Side-chain variants of a nanobody against prohead protease

The surface of prohead protease covered by this nanobody centered on a short, proline-rich loop at the end of a helix. Together with a methionine from a nearby strand and an isoleucine from another helix, the loop formed a nonpolar patch bordered by polar and charged residues.

The target sequence was: MTIQSLILSKLRELPVPVAFETHFEKENMYVVFFINDERPLFCADDEEQLTKYFIQVDIWSKGDYTEIEKQVKQKMRELGAIRTSAFGLYAPDIQMYQKVLRFVMSMPA

The starting nanobody, of 115 residues, was: QLQLVESGGGLVQAGGSMRLSCAASRNIDKYSTGWHRQAPGKQRELVAKIFSGRTYYADSVKGRFTISRDNTKNTVYLQMNSLKVEDTAVYYCAAFSFRSFKYYWGQGTQVTVSS

Folding the sequences together gives this model.
Amino acid sequence: MTIQSLILSKLRELPVPVAFETHFEKENMYVVFFINDERPLFCADDEEQLTKYFIQVDIWSKGDYTEIEKQVKQKMRELGAIRTSAFGLYAPDIQMYQKVLRFVMSMPA
Amino acid sequence: QLQLVESGGGLVQAGGSMRLSCAASRNIDKYSTGWHRQAPGKQRELVAKIFSGRTYYADSVKGRFTISRDNTKNTVYLQMNSLKVEDTAVYYCAAFSFRSFKYYWGQGTQVTVSS
Repeated sequence: MTIQSLILSKLRELPVPVAFETHFEKENMYVVFFINDERPLFCADDEEQLTKYFIQVDIWSKGDYTEIEKQVKQKMRELGAIRTSAFGLYAPDIQMYQKVLRFVMSMPA
Repeated sequence: QLQLVESGGGLVQAGGSMRLSCAASRNIDKYSTGWHRQAPGKQRELVAKIFSGRTYYADSVKGRFTISRDNTKNTVYLQMNSLKVEDTAVYYCAAFSFRSFKYYWGQGTQVTVSS
């Protein structure tokens, strides 16, 4: 089971469309996530035993994203991820808000 | 404000079936709709949802529960088969608006599965 499939399965519990790495067109609100980086967290006998994943979850919305932000934070917490940052931007070219949430999560290699 | 009214709950024997209905006060075409449940002492959890012809089910109910929607009646249904005692909870109808970006909730209906 991949880190991608684990996150996708959990985030599909949200009421909005969710995708890995790709964006939606013609949606008023959706979620996209990325695995920004992965690093060996623990190695034994020159073999990686634990991997640390750096995850970004973007909420794209034409309006208020507060309820979905709460849900994303809860869903990621249920996976054992720890939120490391959050910030908001506005993309005038497409007239949408982008809320960026970043998390770290460890899994057996 | 969208109003949701659940019906169809009650007492049922384990292994039995029950159908919940959720009547919406207005057209729900632009809503992601679904059913959540809350057992005593637990957090409310998603059971099933339906939006744009796509469905999602929690792992604990896959193969036993079916969500459907009748657009002409603005009604969402949850057909529950092979009920287990663990399915005992208050079931809430929910709708998420892509216009107001808010959830709307029904009052809940009790489902009790006895052994």

Residues were numbered sequentially along each chain, with no antibody numbering scheme. All interfaces were generated computationally, and the effects on binding were predicted from them rather than measured. Each round made one edit to the parent, the best binder up to that point.

The first round changed phenylalanine 51 to leucine, in the binder's second complementarity-determining loop (CDR2). Carrying this edit, the binder was predicted to attach more firmly. Phe51 had made no consistent contact with the target, whereas Leu51 rested against target Pro17. The smaller, more flexible side chain probably fitted beside the proline more easily than a rigid aromatic ring. This variant became the parent.

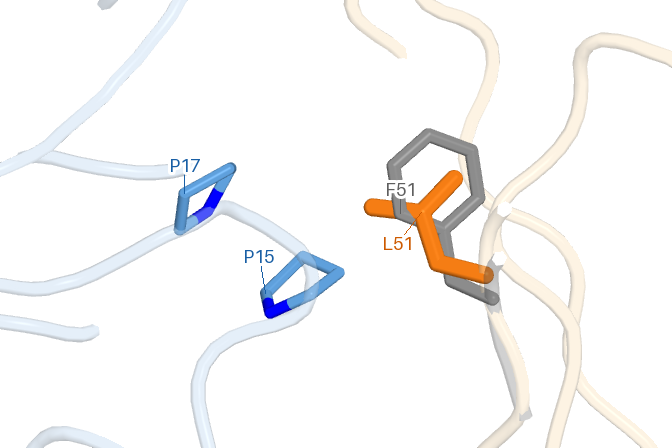
Phenylalanine 51 to leucine, with the old side chain in gray, the new one in orange and target Pro15 and Pro17 in blue. These views use one predicted model apiece and draw its polar contacts as dashes; some don't hold up in repeat predictions, and the text doesn't count them.

The second round changed serine 32 to aspartate in CDR1. For this binder, the edit greatly hindered predicted binding. Ser32 had touched target Pro15 and hydrogen-bonded to its backbone, but the variant could not be placed reliably on the target. A proline backbone can accept a hydrogen bond but cannot donate one, so exchanging a hydroxyl donor for a carboxylate probably left a charge without a partner. Ser32 was kept.

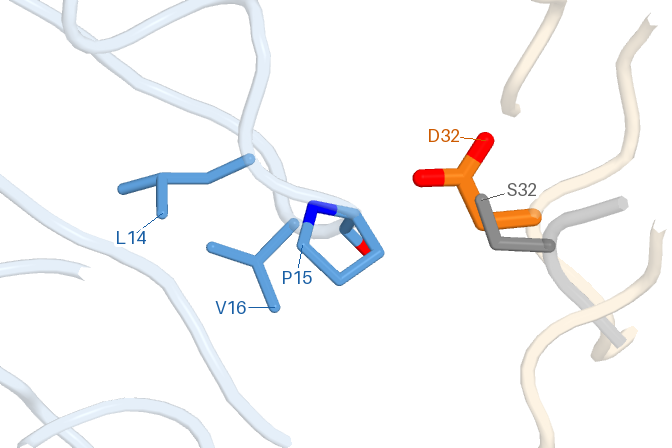
Serine 32 to aspartate, beside target Leu14, Pro15 and Val16.

The third round changed leucine 51 to isoleucine. Against the target, this variant was predicted to perform worse than the parent. Leucine had packed against target Pro17, while isoleucine gave no trustworthy bound arrangement. Because the two are isomers, shape was the likely cause: isoleucine branches at the beta carbon, next to the backbone, which restricts how it can turn. Leu51 stayed.

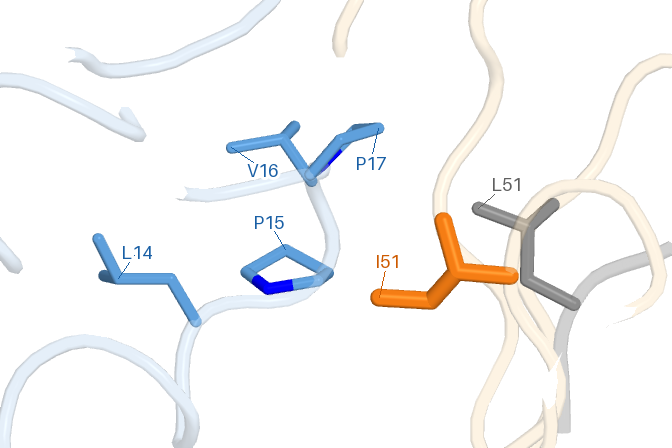
Leucine 51 to isoleucine, with the target loop from Leu14 to Pro17.

The fourth round changed lysine 49 to glutamine in CDR2. Under this edit, computed binding was far worse. Lys49 had hydrogen-bonded to the backbone of target Arg12 and Leu14, where the helix gave way to the loop, and the variant found no dependable position. The exposed carbonyls at the end of a helix suit a positive amine, which the shorter, neutral glutamine presumably could not replace. The parent was unchanged.

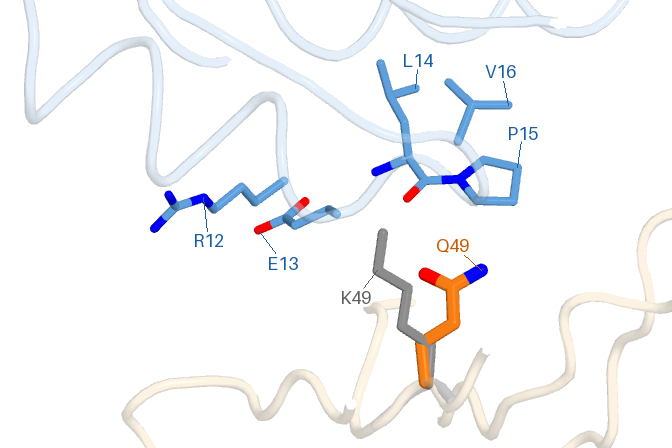
Lysine 49 to glutamine, laid onto the parent's pose, with target residues Arg12 to Val16.

The fifth round changed phenylalanine 96 to tryptophan in CDR3. With this edit, the binder was expected to hold the target more firmly. Phe96 had lain against target Pro15, Val16, Met29 and Ile68, and Trp96 preserved those contacts while also reaching Glu67. The larger indole ring apparently covered more of the surface between the loop and the neighboring helix. Trp96 was carried forward alongside Leu51.

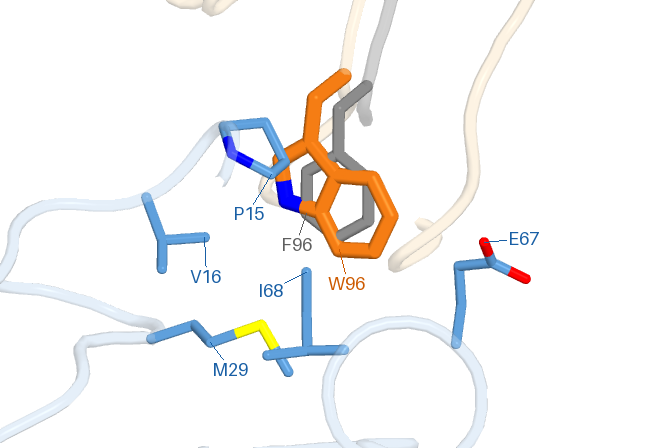
Phenylalanine 96 to tryptophan, among target Pro15, Val16, Met29, Glu67 and Ile68.

The sixth round changed tyrosine 103 to leucine, also in CDR3. The edit severely hindered modeled binding. In the parent, Tyr103 contacted target Pro15, Glu67 and Gln71 and formed a hydrogen bond with Gln71. No reliable complex emerged with leucine, which has neither the flat ring nor the hydroxyl and probably could not span the gap from proline to polar helix face. Tyrosine was retained.

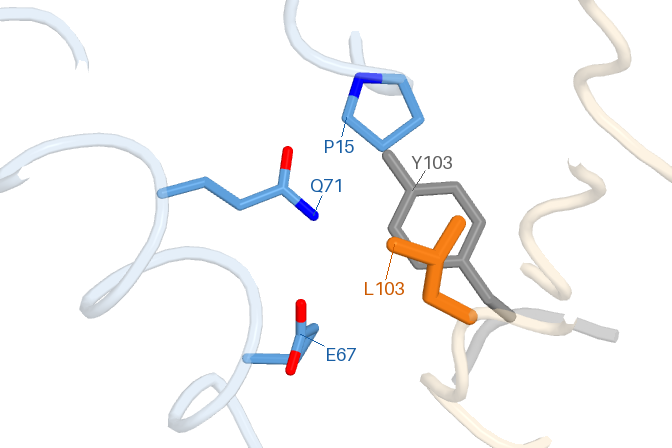
Tyrosine 103 to leucine, near target Pro15, Glu67 and Gln71.

The seventh round changed phenylalanine 98 to isoleucine in CDR3. In the predictions, this variant performed far worse than the parent. Phe98 had covered target Val16, Pro17 and Met29, while its backbone hydrogen-bonded to target Asn28. The variant's placement was uncertain. Since isoleucine is also nonpolar, the loss suggested that the reach and breadth of the ring mattered. The edit was dropped.

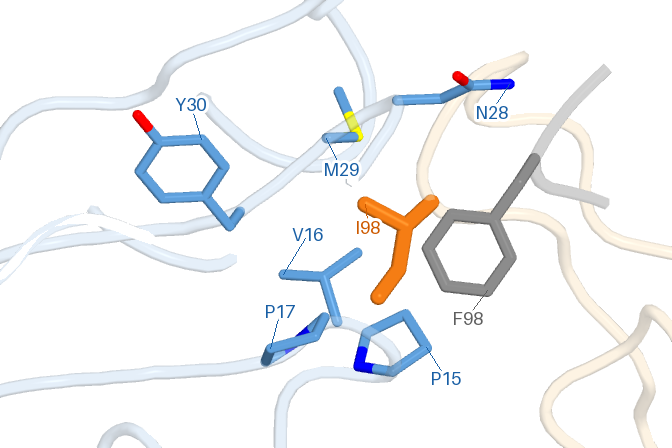
Phenylalanine 98 to isoleucine, laid onto the parent's pose, with target residues including Val16, Pro17, Asn28 and Met29.

The eighth round changed lysine 49 to valine. Under this edit, predicted binding was much weaker. Valine's side chain cannot reproduce lysine's hydrogen bonds to the backbone of target Arg12 and Leu14, and no convincing bound structure was obtained. Taken with the glutamine result, this pointed to a need for length and a charged donor. Lys49 remained.

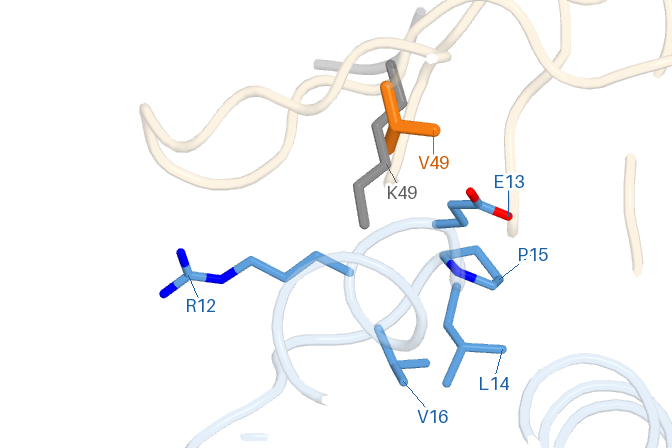
Lysine 49 to valine, beside target residues Arg12 to Val16.

The ninth round changed tryptophan 96 to isoleucine. Carrying this edit, the binder was predicted to attach far less firmly. Trp96 had bridged target Pro15, Val16 and Met29 to Glu67 and Ile68, whereas the variant's contacts could not be established. A compact aliphatic side chain was probably too small for a surface that phenylalanine had covered and tryptophan had covered more fully. The parent kept Trp96.

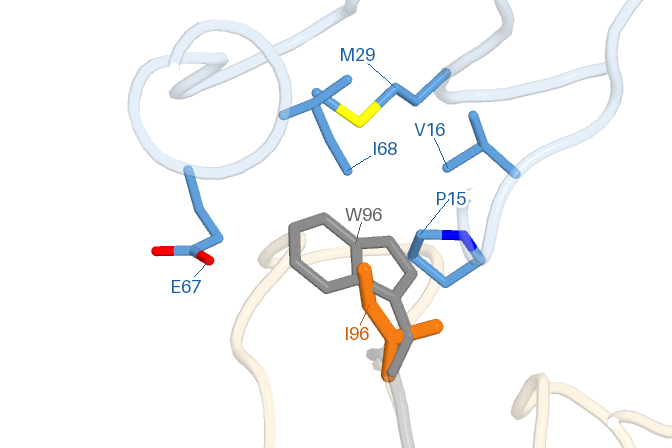
Tryptophan 96 to isoleucine, laid onto the parent's pose, with target Pro15, Val16, Met29, Glu67 and Ile68.

The tenth round changed aspartate 29 to serine in CDR1. For this binder, the edit helped computed binding. Neither residue touched the target consistently, so the contacts did not explain the gain. Removing a negative charge or altering the conformation of CDR1 might have acted indirectly. Ser29 joined Leu51 and Trp96 in the new parent.

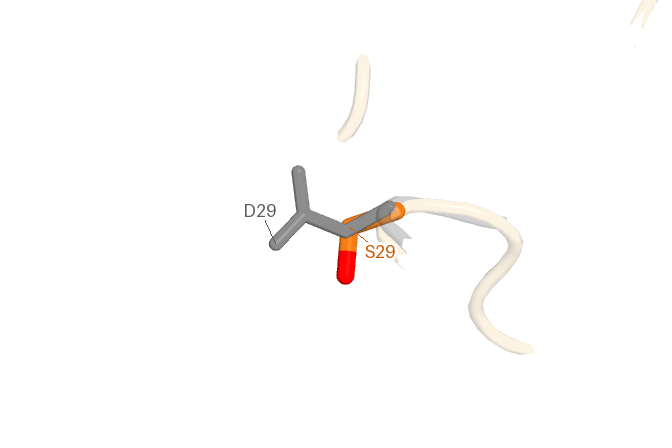
Aspartate 29 to serine, with no target residue close enough to be drawn.

The eleventh round changed tyrosine 56 to arginine in CDR2. Against the target, the variant was predicted to fare worse than the parent. Tyr56 had leaned on target Arg12, whereas Arg56 lay against target Ser9 and hydrogen-bonded to its side chain and backbone. These new bonds apparently did not repay the lost packing. An aromatic ring is a good neighbor for an arginine, while another positive charge tends to be repelled. Tyr56 was kept.

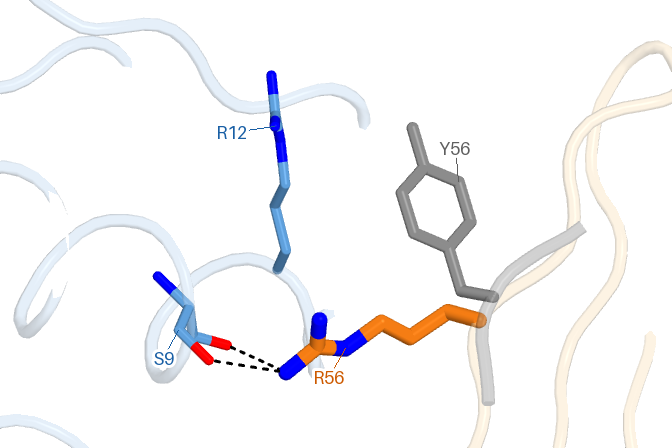
Tyrosine 56 to arginine, with target Ser9 and Arg12.

The twelfth round changed phenylalanine 98 to arginine. Under this edit, modeled binding was far worse. The parent's ring had sat on target Val16, Pro17 and Met29, but the variant adopted no well-defined pose. Arginine had ample length, yet it probably brought a strongly hydrated charge onto a nonpolar surface. As with isoleucine, the aromatic ring was lost, and the edit was set aside.

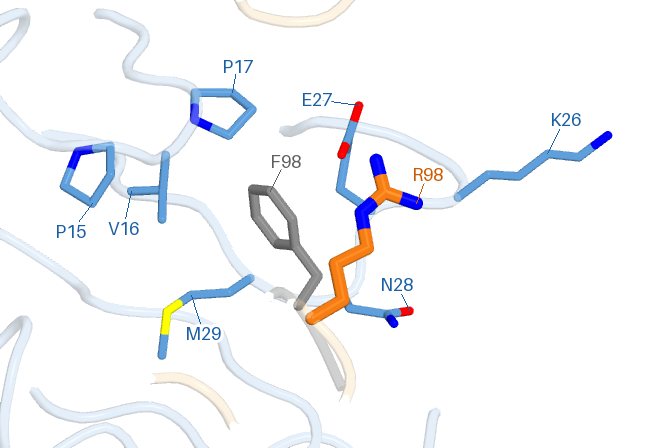
Phenylalanine 98 to arginine, laid onto the parent's pose, with target residues Pro15 to Pro17 and Lys26 to Met29.

The thirteenth round changed tyrosine 103 to aspartate. With this edit, the binder was expected to hold the target much less firmly. Tyr103 contacted target Pro15 and Gln71 in this parent, and the variant could not be positioned with confidence. Like leucine, aspartate lacked the ring and its reach, and its charge may also have been unfavorable near target Glu67. The parent stood.

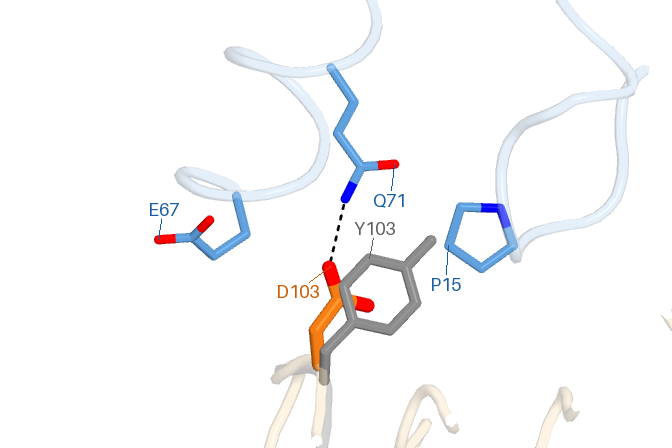
Tyrosine 103 to aspartate, near target Pro15, Glu67 and Gln71.

The fourteenth round changed phenylalanine 101 to leucine in CDR3. The edit greatly hindered predicted binding. Phe101 had lain across target Met29 and the loop formed by Lys62, Gly63 and Asp64, while leucine yielded no dependable interface. Glycine leaves the backbone exposed, and a flat ring probably matched that shallow surface better than a branched chain. Phe101 was retained.

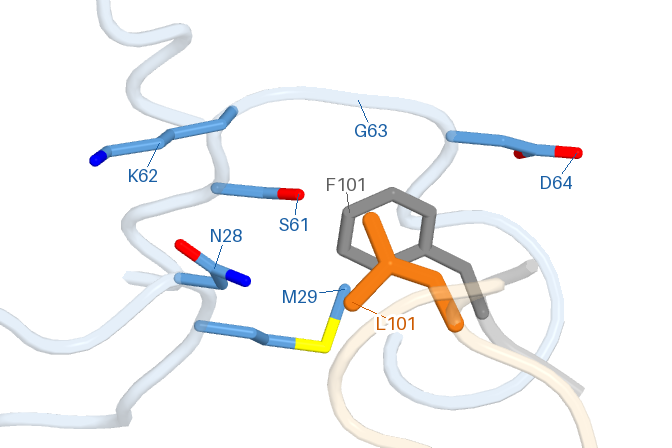
Phenylalanine 101 to leucine, with target Asn28, Met29 and Ser61 to Asp64.

The fifteenth round changed tryptophan 96 to lysine. This variant's computed performance was far worse than the parent's. The indole had packed against target Pro15, Val16, Met29, Glu67 and Ile68, and without it the binding geometry was unresolved. Lysine could in principle pair with Glu67, but losing the ring and placing a charge on a mostly nonpolar patch probably outweighed any such benefit. Trp96 stayed.

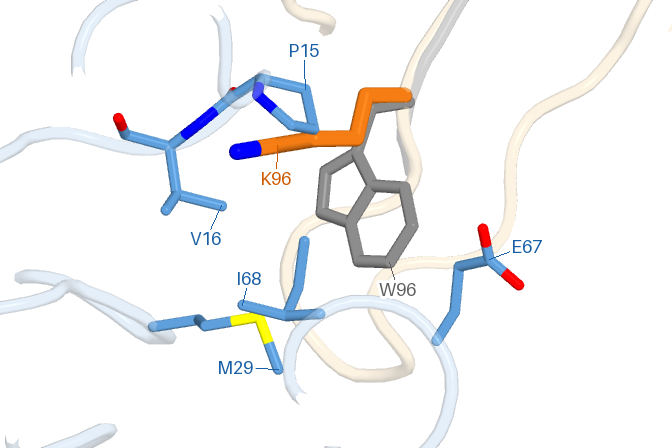
Tryptophan 96 to lysine, laid onto the parent's pose, with target Pro15, Val16, Met29, Glu67 and Ile68.

The sixteenth round changed leucine 51 to valine. Under this edit, predicted binding was far worse. Leu51 touched target Val16 and Pro17 in this parent, and Val51 touched Pro15 as well, so lost contacts did not account for the result. Elsewhere, however, binder Arg54 came close to target Arg12. The shorter side chain may have drawn CDR2 inward and brought these like charges together, and valine also shared isoleucine's beta branch. Leucine was kept.

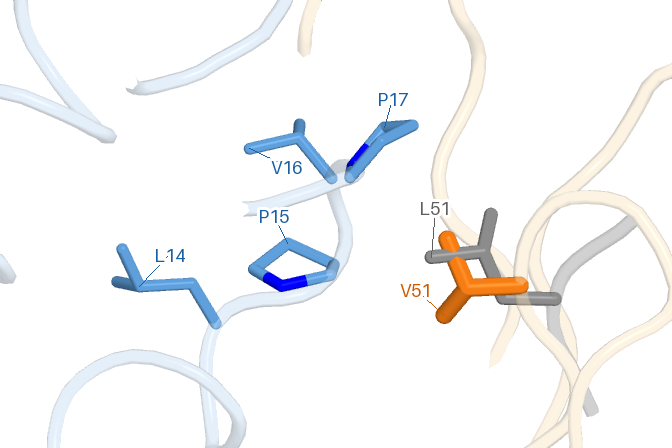
Leucine 51 to valine, with target Leu14, Pro15, Val16 and Pro17.

The best design overall combined aspartate 29 to serine, phenylalanine 51 to leucine and phenylalanine 96 to tryptophan. Its predicted binding was far better than that of the starting nanobody, although confidence in the modeled interface was only moderate.

Its sequence was: QLQLVESGGGLVQAGGSMRLSCAASRNISKYSTGWHRQAPGKQRELVAKILSGRTYYADSVKGRFTISRDNTKNTVYLQMNSLKVEDTAVYYCAAWSFRSFKYYWGQGTQVTVSS

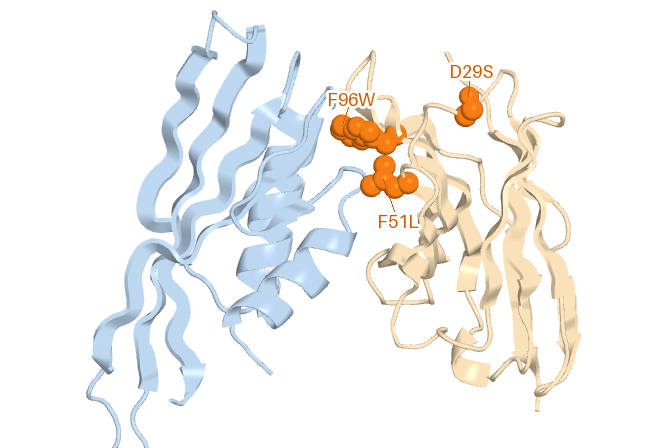
The whole final complex, with the target in pale blue, the binder in pale orange and the side chains that differ from the start as orange spheres.

The predictions favored a binder that covered the target's nonpolar patch and its margins with aromatic CDR3 side chains. Tryptophan was preferred at position 96, between the target's Pro15 loop and Ile68, with phenylalanine at 98 over Val16, Pro17 and Met29, phenylalanine at 101 against the Gly63 loop, and tyrosine at 103 between Pro15 and Gln71. They also favored hydrogen-bond donors for the target's exposed backbone, supplied by binder Ser32 and Lys49. Around this core, the preferred residues were leucine at 51 beside target Pro17, tyrosine at 56 against target Arg12 and, for unclear reasons, serine at 29. In the binder's framework, Leu46 touched target Glu13 and Gln43 hydrogen-bonded to target Gln74, but neither was varied.

The predictions disfavored aliphatic or charged replacements for the CDR3 rings, aspartate at binder position 32, shorter neutral residues at 49 and beta-branched residues at 51. They also suggested keeping additional positive charge away from the side chain of target Arg12.